User: Which surface does this antibody Fv cover on its target, a plasmid stabilization protein from Alphaproteobacteria?

Target: MPSVRYTRRARNDVDEIIEYIAHDNPSAAETFFHRLVGKFYDLAQSPLMGREHTEFGAEVRLLPFGNYIIFYRPETSGVIIVRVLHGARHLPAAFNSEG

Starting Fv: VH: QVQLVQSGAEVKKPGSSVKVSCKASGGSFSKSFFGWVRQAPGQGLEWMGVIYPPGGMTDYPQRFQGRVTITADESTATAYMELRSLRSDDTAVYYCARSAGKGGAFFTMQYWGQGTLVTVSS VL: DIQMTQSPSSLSASVGDRVTITCRASDMINQRLNWYQHKPGEAPKLLIYSASTLHTGVPSRFSGSGSGTDFTLTINNLQPEDFATYYCQQNNVLMRSFGGGTKVEIK

In silico complex, binder last:
């Protein structure tokens, strides 16, 4: 079965997004998280779905997800999620930051 | 209404493995986190890992990486924790825990199983 | 992994006392901090989540405060049923860890 792995930064990105949404609407954070995880597993089954953007690193691909961008790399048996960032941010700067 | 019922106590030899089950009732199985926690005699609570059943999303602390596998079977509403290469210091009570799956405590373990004693001795 | 440091490891108190337990995270966790009560032979019981939010059914003599890396659990007017071990837990979406615990004993 295809696998999903996560970088430390990606885990932190998800924590911050969920905390942000949940502050105003806990139910929306729950729904968002469920949909996000589903998309991660869609990517694991079709790793070339996103567009390649090697300016963020070798084999890095991007997939839009609502107002966010999922940054990931294909792996032999799935994907590794590298970052999840809001699409309105300046992506090169945000990609290289801790948050 | 939410209940978690764990499998019974086990006695194991060093080097073997154990698989503890946690049957859930009530709530939405696929919208809850399931976690595993243990307490060895005279020790504090120790986090072992979590599963979010959609897609089998798991995470484990570094000390358990490679030795623990947490799985879920939605059709039977059951979560499992398997610990391999058992040592005597793995003797502990093992608890499963479940999040509410909604509200401000969405990620917080609110519901707990009764615990399963696993004894590892030669 | 994030390490949680609790203090004190134990304390003795009398019924009616006010007790304070502290917890420090090795990294910024904002308000992602829970408090649990644990008695021998029982499963852990959630007291406080999100640093300061009282779980349903928990008496108001329990309160939590703090954010970032430093957190406090306060028990006012200690009752006989409050003698237990208390744990903080950082509660990120995936990664979690417990503090070492604080045993509250009768004086």
């Amino acid at each position: 079965m295809p696998s999903v792995r996560y970088t430390r930064r990606a885990r932190n990105d998800v924590d911050e997004i969920i905390e942000y949404i949940a502050h105003d609407n806990p139910s929306a954070a729950e729904t968002f998280f469920h949909r996000l995880v589903g998309k991660f597993y869609d990517l694991a089954q079709s790793p070339l779905m996103g567009r390649e953007h090697t300016e963020f690193g070798a084999e890095v691909r991007l997939l839009p997800f609502g107002n966010y961008i999922i940054f990931y790399r294909p792996e032999t048996s799935g994907v590794i999620i590298v970052r999840v960032l809001h699409g309105a941010r300046h992506l090169p700067a945000a990609f290289n930051s801790e948050g | 209404q939410v209940q978690l019922v764990q499998s019974g106590a086990e006695v194991k030899k060093p080097g073997s493995s154990v698989k503890v089950s946690c049957k859930a009732s009530g709530g939405s199985f696929s919208k809850s986190f399931f976690g595993w926690v243990r307490q060895a005699p005279g020790q504090g609570l120790e986090w072992m890992g979590v599963i979010y059943p959609p897609g089998g999303m798991t995470d484990y602390p570094q000390r358990f990486q490679g030795r623990v596998t947490i799985t879920a079977d939605e059709s039977t509403a059951t979560a499992y924790m398997e610990l391999r290469s058992l040592r005597s210091d793995d003797t502990a009570v093992y608890y499963c825990a479940r999040s509410a799956g909604k509200g401000g405590a969405f990620f917080t373990m609110q519901y707990w199983g009764q615990g399963t004693l696993v004894t590892v001795s030669s | 992994d994030i390490q949680m440091t609790q203090s004190p490891s134990s304390l003795s108190a009398s019924v009616g006392d006010r007790v304070t337990i502290t917890c420090r995270a090795s990294d910024m966790i904002n308000q992602r901090l829970n408090w649990y009560q644990h008695k021998p032979g029982e499963a852990p019981k959630l007291l406080i989540y999100s640093a300061s939010t009282l779980h349903t059914g928990v008496p108001s003599r329990f309160s939590g405060s703090g954010s970032g890396t430093d957190f406090t659990l306060t028990i006012n007017n200690l009752q006989p049923e409050d003698f237990a071990t208390y744990y903080c837990q950082q509660n990120n979406v995936l990664m979690r860890s417990f503090g070492g615990g604080t045993k509250v004993e009768i004086k």

Reply: It covers a mostly helical face and an adjoining strand. Target residues Y6, I18, F33 and V37 offer nonpolar surface, with charged R11, D15, E19 and E30 around them. All structures and outcomes here are model predictions and may not reflect real binding. Numbering is sequential along each chain, and residues not marked VH or VL are the target's.

User: The first mutant changes VH F to M at position 33 and Y to E at 52. Both rings rest on target F33, and the tyrosine also touches V37 and hydrogen-bonds to H34.

Reply: It is predicted to bind worse than the start. Methionine keeps the F33 contact, but glutamate holds only H34, probably covering the nonpolar patch poorly.

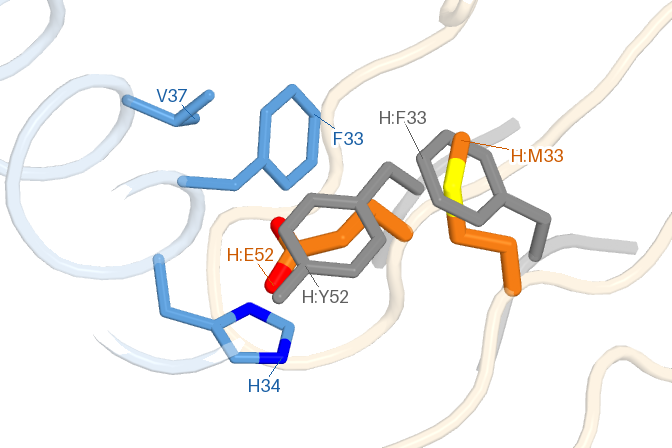
VH Y to E at 52 and F to M at 33 near target F33, H34 and V37, with old side chains gray, new ones orange and target residues blue. Here and below, any dashes link polar atoms that lie close in one sampled model; only those that persist from model to model count as bonds in the text.

User: What about VH S to T at position 30, Y to W at 52 and F to L at 106? The serine has no steady partner, and the phenylalanine lies against E30.

Reply: Together they are expected to hurt. Threonine stays unengaged and leucine keeps E30, while tryptophan loses the H34 hydrogen bond and V37, perhaps fitting awkwardly.

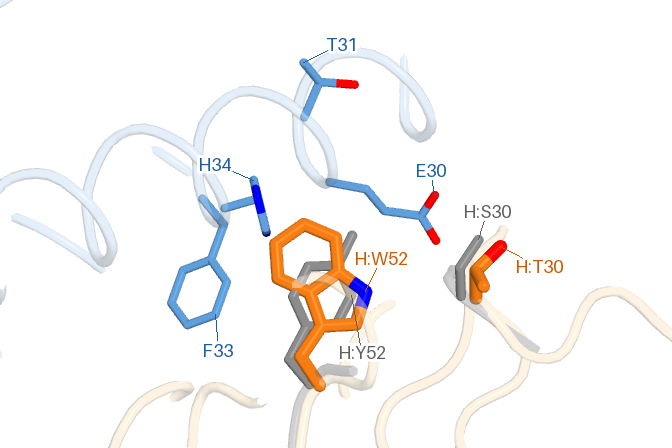
VH Y to W at 52 and S to T at 30 near target E30, F33 and H34, with the old binder overlaid on the new pose.

User: Try VH G to N at position 101, which grazes E30, with VL R to Y at 32, which touches D15 and forms a salt bridge with E19.

Reply: Predicted binding is far worse, and the Fv has no reliable placement. Removing a positive charge beside acidic residues is a plausible cause, but new contacts cannot be read.

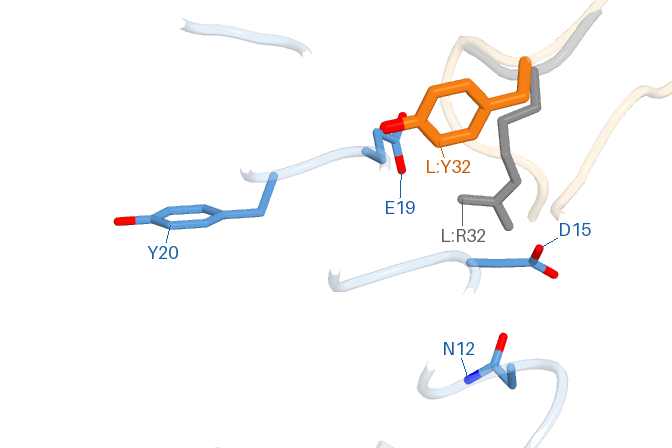
VL R to Y at 32 near target D15 and E19, with the mutant overlaid on the earlier pose.

User: And VH D to G at position 59, a salt bridge partner of R11, with G to A at 101?

Reply: Predicted binding is about the same, so the start remains the running best. Alanine still grazes E30 and the R11 bridge disappears, suggesting that this pairing is dispensable here.

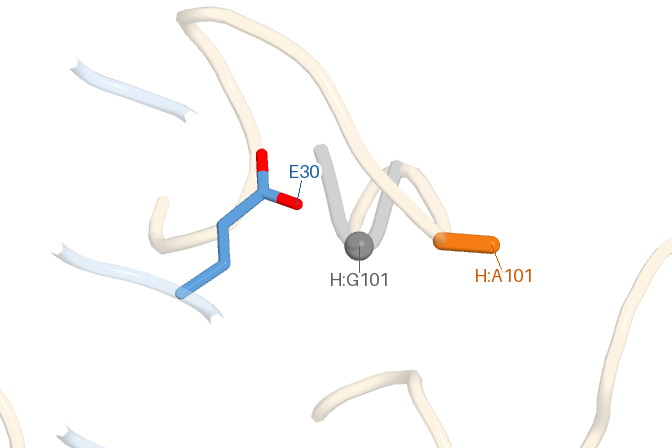
VH G to A at 101 beside target E30.

User: Next is VH P to M at position 54, against H34, with VL V to F at 93, which touches D15, I18 and F33.

Reply: This mutant is predicted to bind better and becomes the running best. Methionine adds V37 and G38. Phenylalanine settles among Y6, R11, V14 and F33, retaining a backbone hydrogen bond to D15. Both probably bury more nonpolar surface, though their shares cannot be separated.

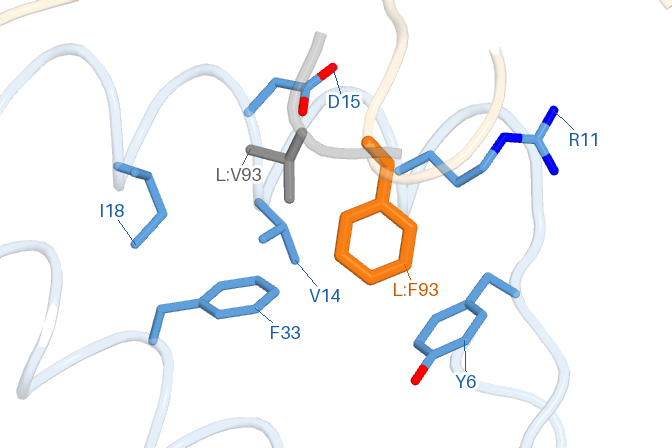
VL V to F at 93 among target Y6, R11, V14 and F33.

User: On that design, take VH F to L at position 33 and Y to L at 52, both on target F33, plus VL N to Q at 92, which hydrogen-bonds to N12 and D15.

Reply: Little change is expected, and the running best stays. The leucines loosen their hold on F33, and glutamine only brushes the target. New hydrogen bonds elsewhere, including VL R32 to N12, may compensate.

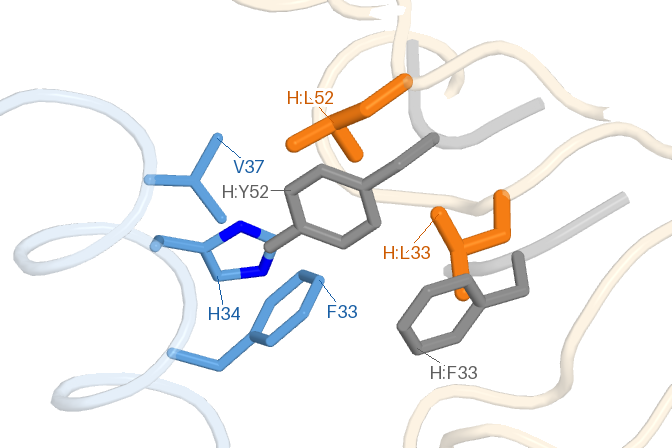
VH Y to L at 52 and F to L at 33 near target F33, H34 and V37.

User: How about VH M to S at position 54, VH F to G at 107 and VL R to S at 32? Methionine covers H34, V37 and G38, phenylalanine covers I18 and F33, and arginine now bridges both D15 and E19.

Reply: These substitutions are expected to hurt badly. The serines hydrogen-bond to H34 and D15 respectively, and glycine has no lasting contact. That seems a poor trade for nonpolar packing and charge pairing.

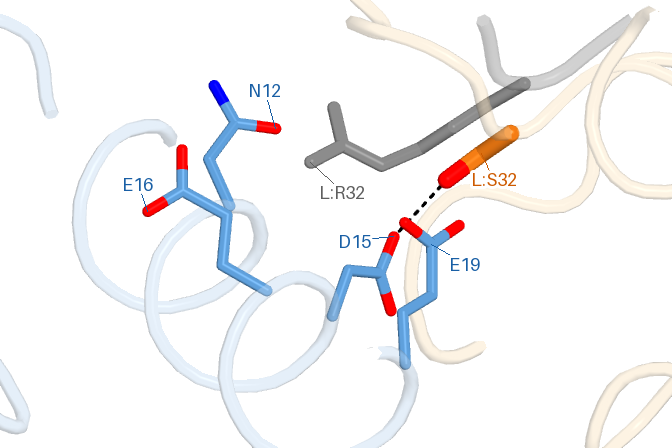
VL R to S at 32 near target D15 and E19.

User: Consider VH Y to L at position 52, on F33, H34 and V37, with M to L at 57, on V37 and Y41.

Reply: The pair is predicted to bind far worse. VH L57 keeps the same partners, while VL N92 lets go of N12. VH L52 loses V37 and the H34 hydrogen bond, but that substitution was tolerated earlier, so the contacts hardly explain so large a drop.

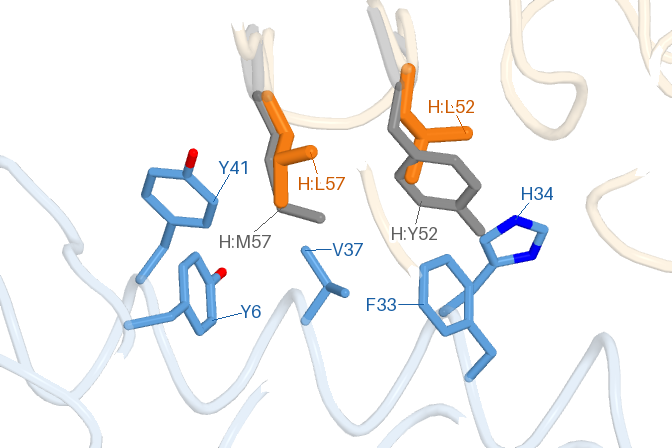
VH M to L at 57 and Y to L at 52 near target F33, H34, V37 and Y41.

User: What of VH Y to W at position 52 with VL D to Y at 27, which forms a salt bridge with R8?

Reply: Worse binding is predicted. Tryptophan gives up F33 and the H34 hydrogen bond. The new tyrosine lies against R8 and hydrogen-bonds to N12, but lacks the complementary charge. Either loss could matter.

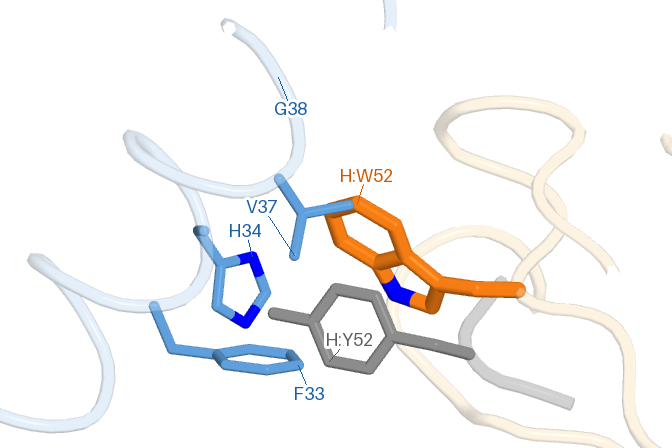
VH Y to W at 52 near target F33, H34 and V37.

User: Suppose VH takes S to R at position 30, F to N at 33 and F to H at 107. The serine skims H34, and both rings touch target F33.

Reply: That is expected to hurt. None of the replacements holds a steady contact, probably because polar side chains suit the surface around I18 and F33 poorly.

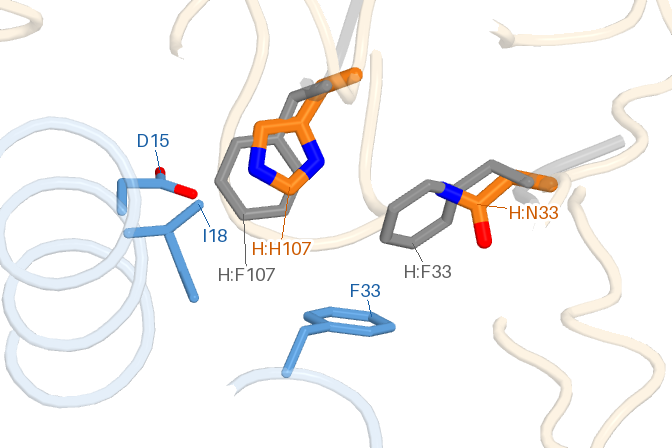
VH F to H at 107 and F to N at 33 near target I18 and F33.

User: And VH F to M at position 33, with VL M to F at 28 and F to L at 93? The VH ring touches target F33, the methionine is unengaged, and the VL ring sits among Y6, R11, V14 and F33.

Reply: This one is predicted to bind worse, although each position keeps its partners and VL F28 stays unengaged. The smaller replacements may fill the space less fully.

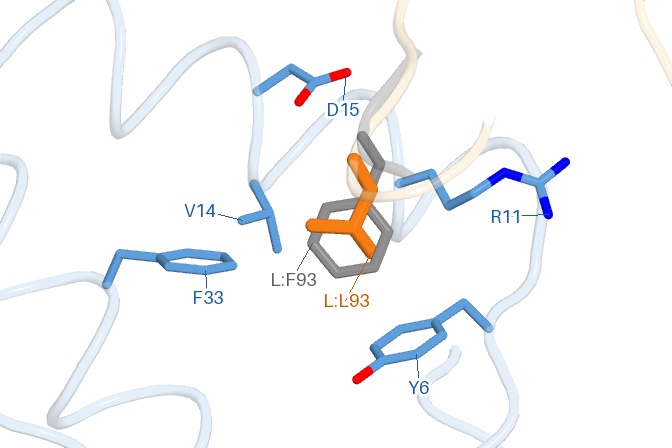
VL F to L at 93 among target Y6, R11, V14 and F33.

User: Now VH F to S at position 107, over I18 and F33, with VL R to N at 32, paired with D15 and E19?

Reply: Much worse binding is predicted. Serine disengages, and asparagine touches D15 without a salt bridge. Lost packing and lost charge could both contribute.

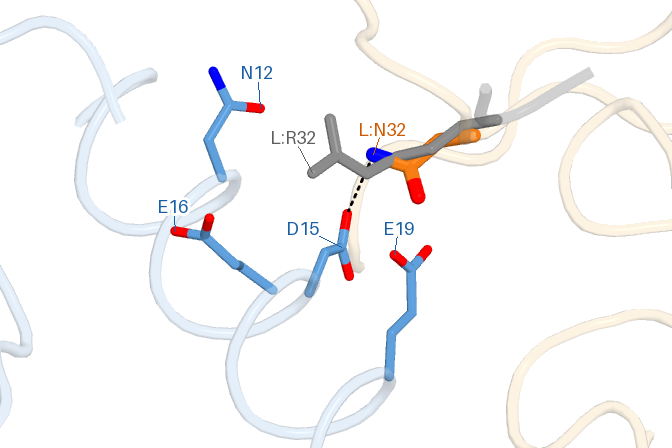
VL R to N at 32 near target D15 and E19.

User: Take VH S to Y at position 30, skimming H34, and VL F to K at 93, nestled against Y6, V14 and F33.

Reply: They are expected to hurt greatly. The Fv shifts, tyrosine finds no steady partner, and lysine only brushes D15. A positive charge is probably unwelcome in a largely nonpolar site beside R11.

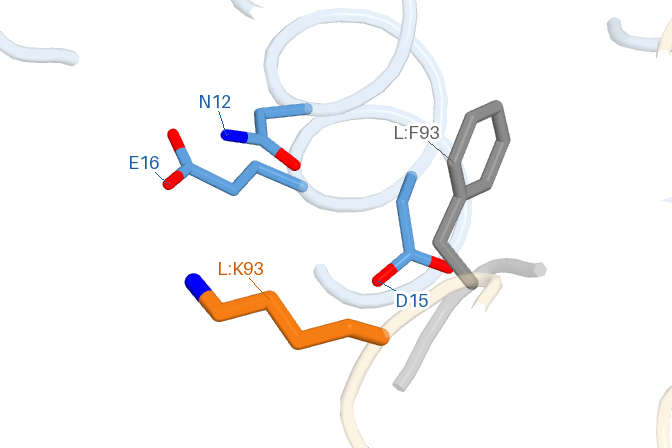
VL F to K at 93 near target N12, D15 and E16, with the old binder overlaid on the new pose.

User: What about VH Y to L at position 52, G to Y at 55 and M to L at 57? The old tyrosine and methionine flank V37, and glycine grazes Y41.

Reply: The mutant is predicted to bind better and becomes the running best. VH Y55 lies across V37, G38 and Y41, VH L57 reaches V4 and V37, and VH L52 makes only light contact. The same leucines fared far worse alone, so the added tyrosine makes the difference in this setting, probably by covering helix surface that glycine cannot.

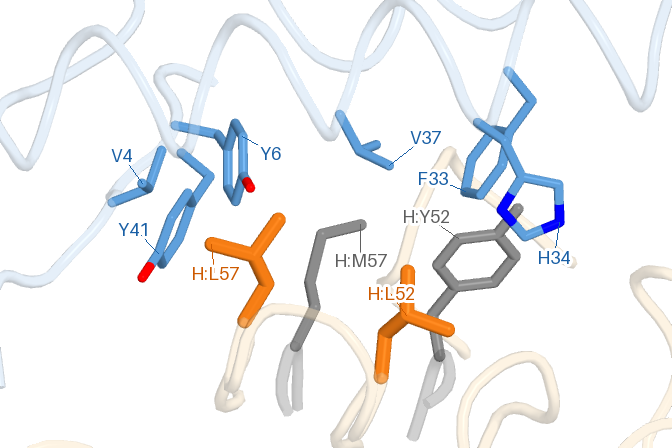
VH M to L at 57 and Y to L at 52 near target V4, F33, V37 and Y41.

User: From there, try VH Q to A at position 110, which has no steady partner, and VL N to Q at 92, which touches R11 and hydrogen-bonds to N12 and D15.

Reply: Predicted binding is far worse. VL Q92 touches D15 without those hydrogen bonds, and VH L57 leaves V4 and V37. That glutamine was tolerated earlier, so its effect may depend on context, or the alanine may act indirectly.

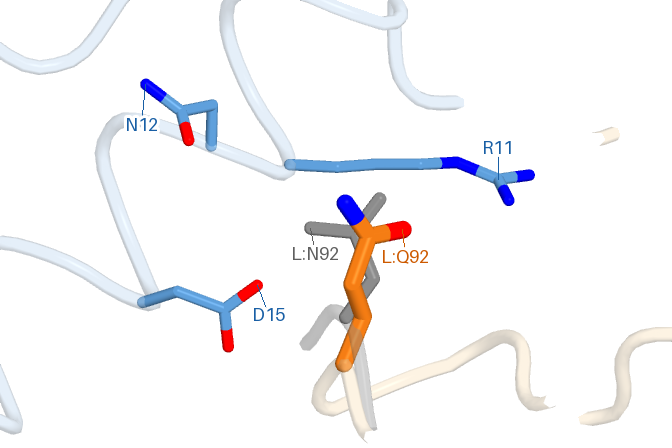
VL N to Q at 92 near target R11, N12 and D15.

User: And VH G to I at position 104, currently unengaged, with F to G at 107, on I18 and F33?

Reply: The pair is expected to hurt severely. Isoleucine just grazes P26, and glycine loses contact. VH F106 picks up I18 but apparently cannot replace the missing ring.

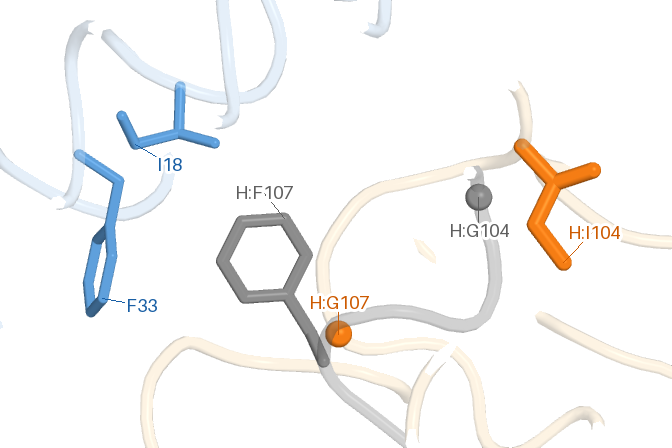
VH F to G at 107 and G to I at 104 near target I18 and F33.

User: Consider VH F to W at position 106, on E30, F33 and H34, with VL N to L at 30, hydrogen-bonded to E19, and VL F to W at 93, now also reaching V37 and F40.

Reply: It is predicted to bind much worse. VH W106 loses H34, leucine trades E19 for E16, and VL W93 misses V37 and F40. The larger rings may fit poorly, though the lost hydrogen bond could also matter.

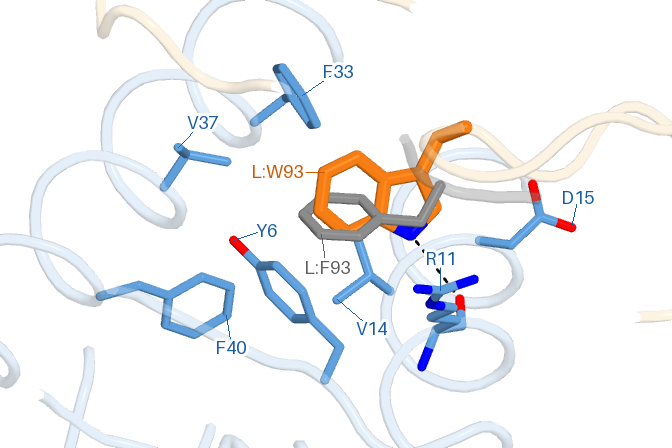
VL F to W at 93 near target Y6, V14, F33, V37 and F40.

User: What about VH F to G at position 33, on target F33, with VL F to K at 93 and L to F at 94, both touching Y6?

Reply: Far worse binding is predicted, with no dependable pose to inspect. Stripping rings from the nonpolar patch and introducing a charge is a likely reason.

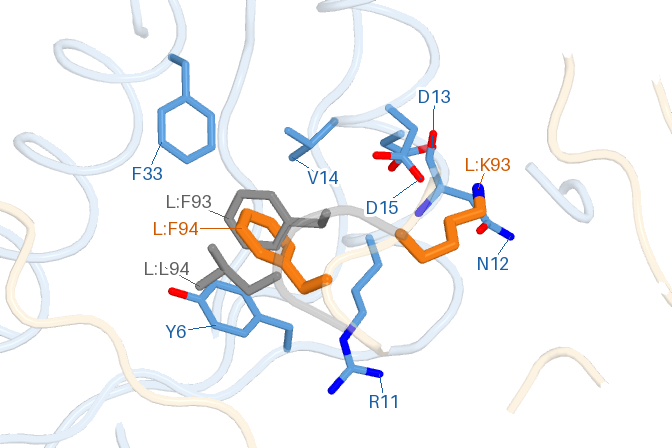
VL F to K at 93 and L to F at 94 near target Y6, V14 and F33, with the mutant overlaid on the earlier pose.

User: Which design comes out best, and what does this target want?

Reply: The best carries VH L52, M54, Y55 and L57 with VL F93. It is predicted to bind far better than the start, with a confidently modelled interface.

Its sequence is: VH: QVQLVQSGAEVKKPGSSVKVSCKASGGSFSKSFFGWVRQAPGQGLEWMGVILPMYGLTDYPQRFQGRVTITADESTATAYMELRSLRSDDTAVYYCARSAGKGGAFFTMQYWGQGTLVTVSS VL: DIQMTQSPSSLSASVGDRVTITCRASDMINQRLNWYQHKPGEAPKLLIYSASTLHTGVPSRFSGSGSGTDFTLTINNLQPEDFATYYCQQNNFLMRSFGGGTKVEIK

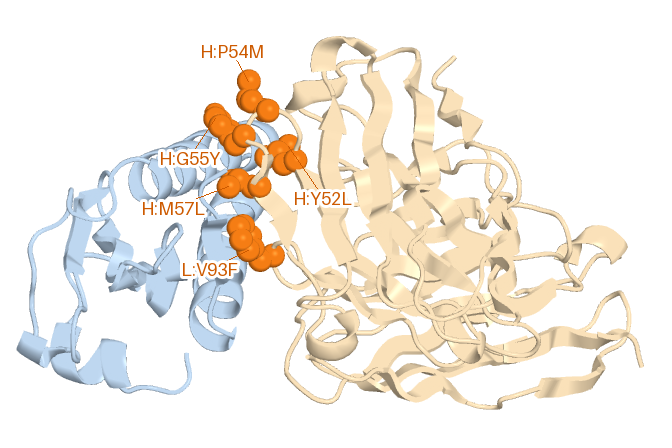
The final complex, with the target pale blue, the binder pale orange and side chains that differ from the start as orange spheres.

The predictions favor a broad nonpolar core: phenylalanine at VL 93 among Y6, V14, F33, V37 and F40, phenylalanines at VH 33, 106 and 107 around target F33, and tyrosine at VH 55 across V37, G38 and Y41. The leucines at VH 52 and 57 are favored as a pair only alongside that tyrosine.

At the rim, they favor complementary polar groups: VL R32 against D15 and E19, VL D27 against R8, and asparagines at VL 30 and 92 for hydrogen bonds. Most of these preferences are inferred from combined substitutions. The predictions argue against small or polar residues at VH 107, losing the charge at VL 32, lysine at VL 93, and tryptophan at VH 52 or VL 93.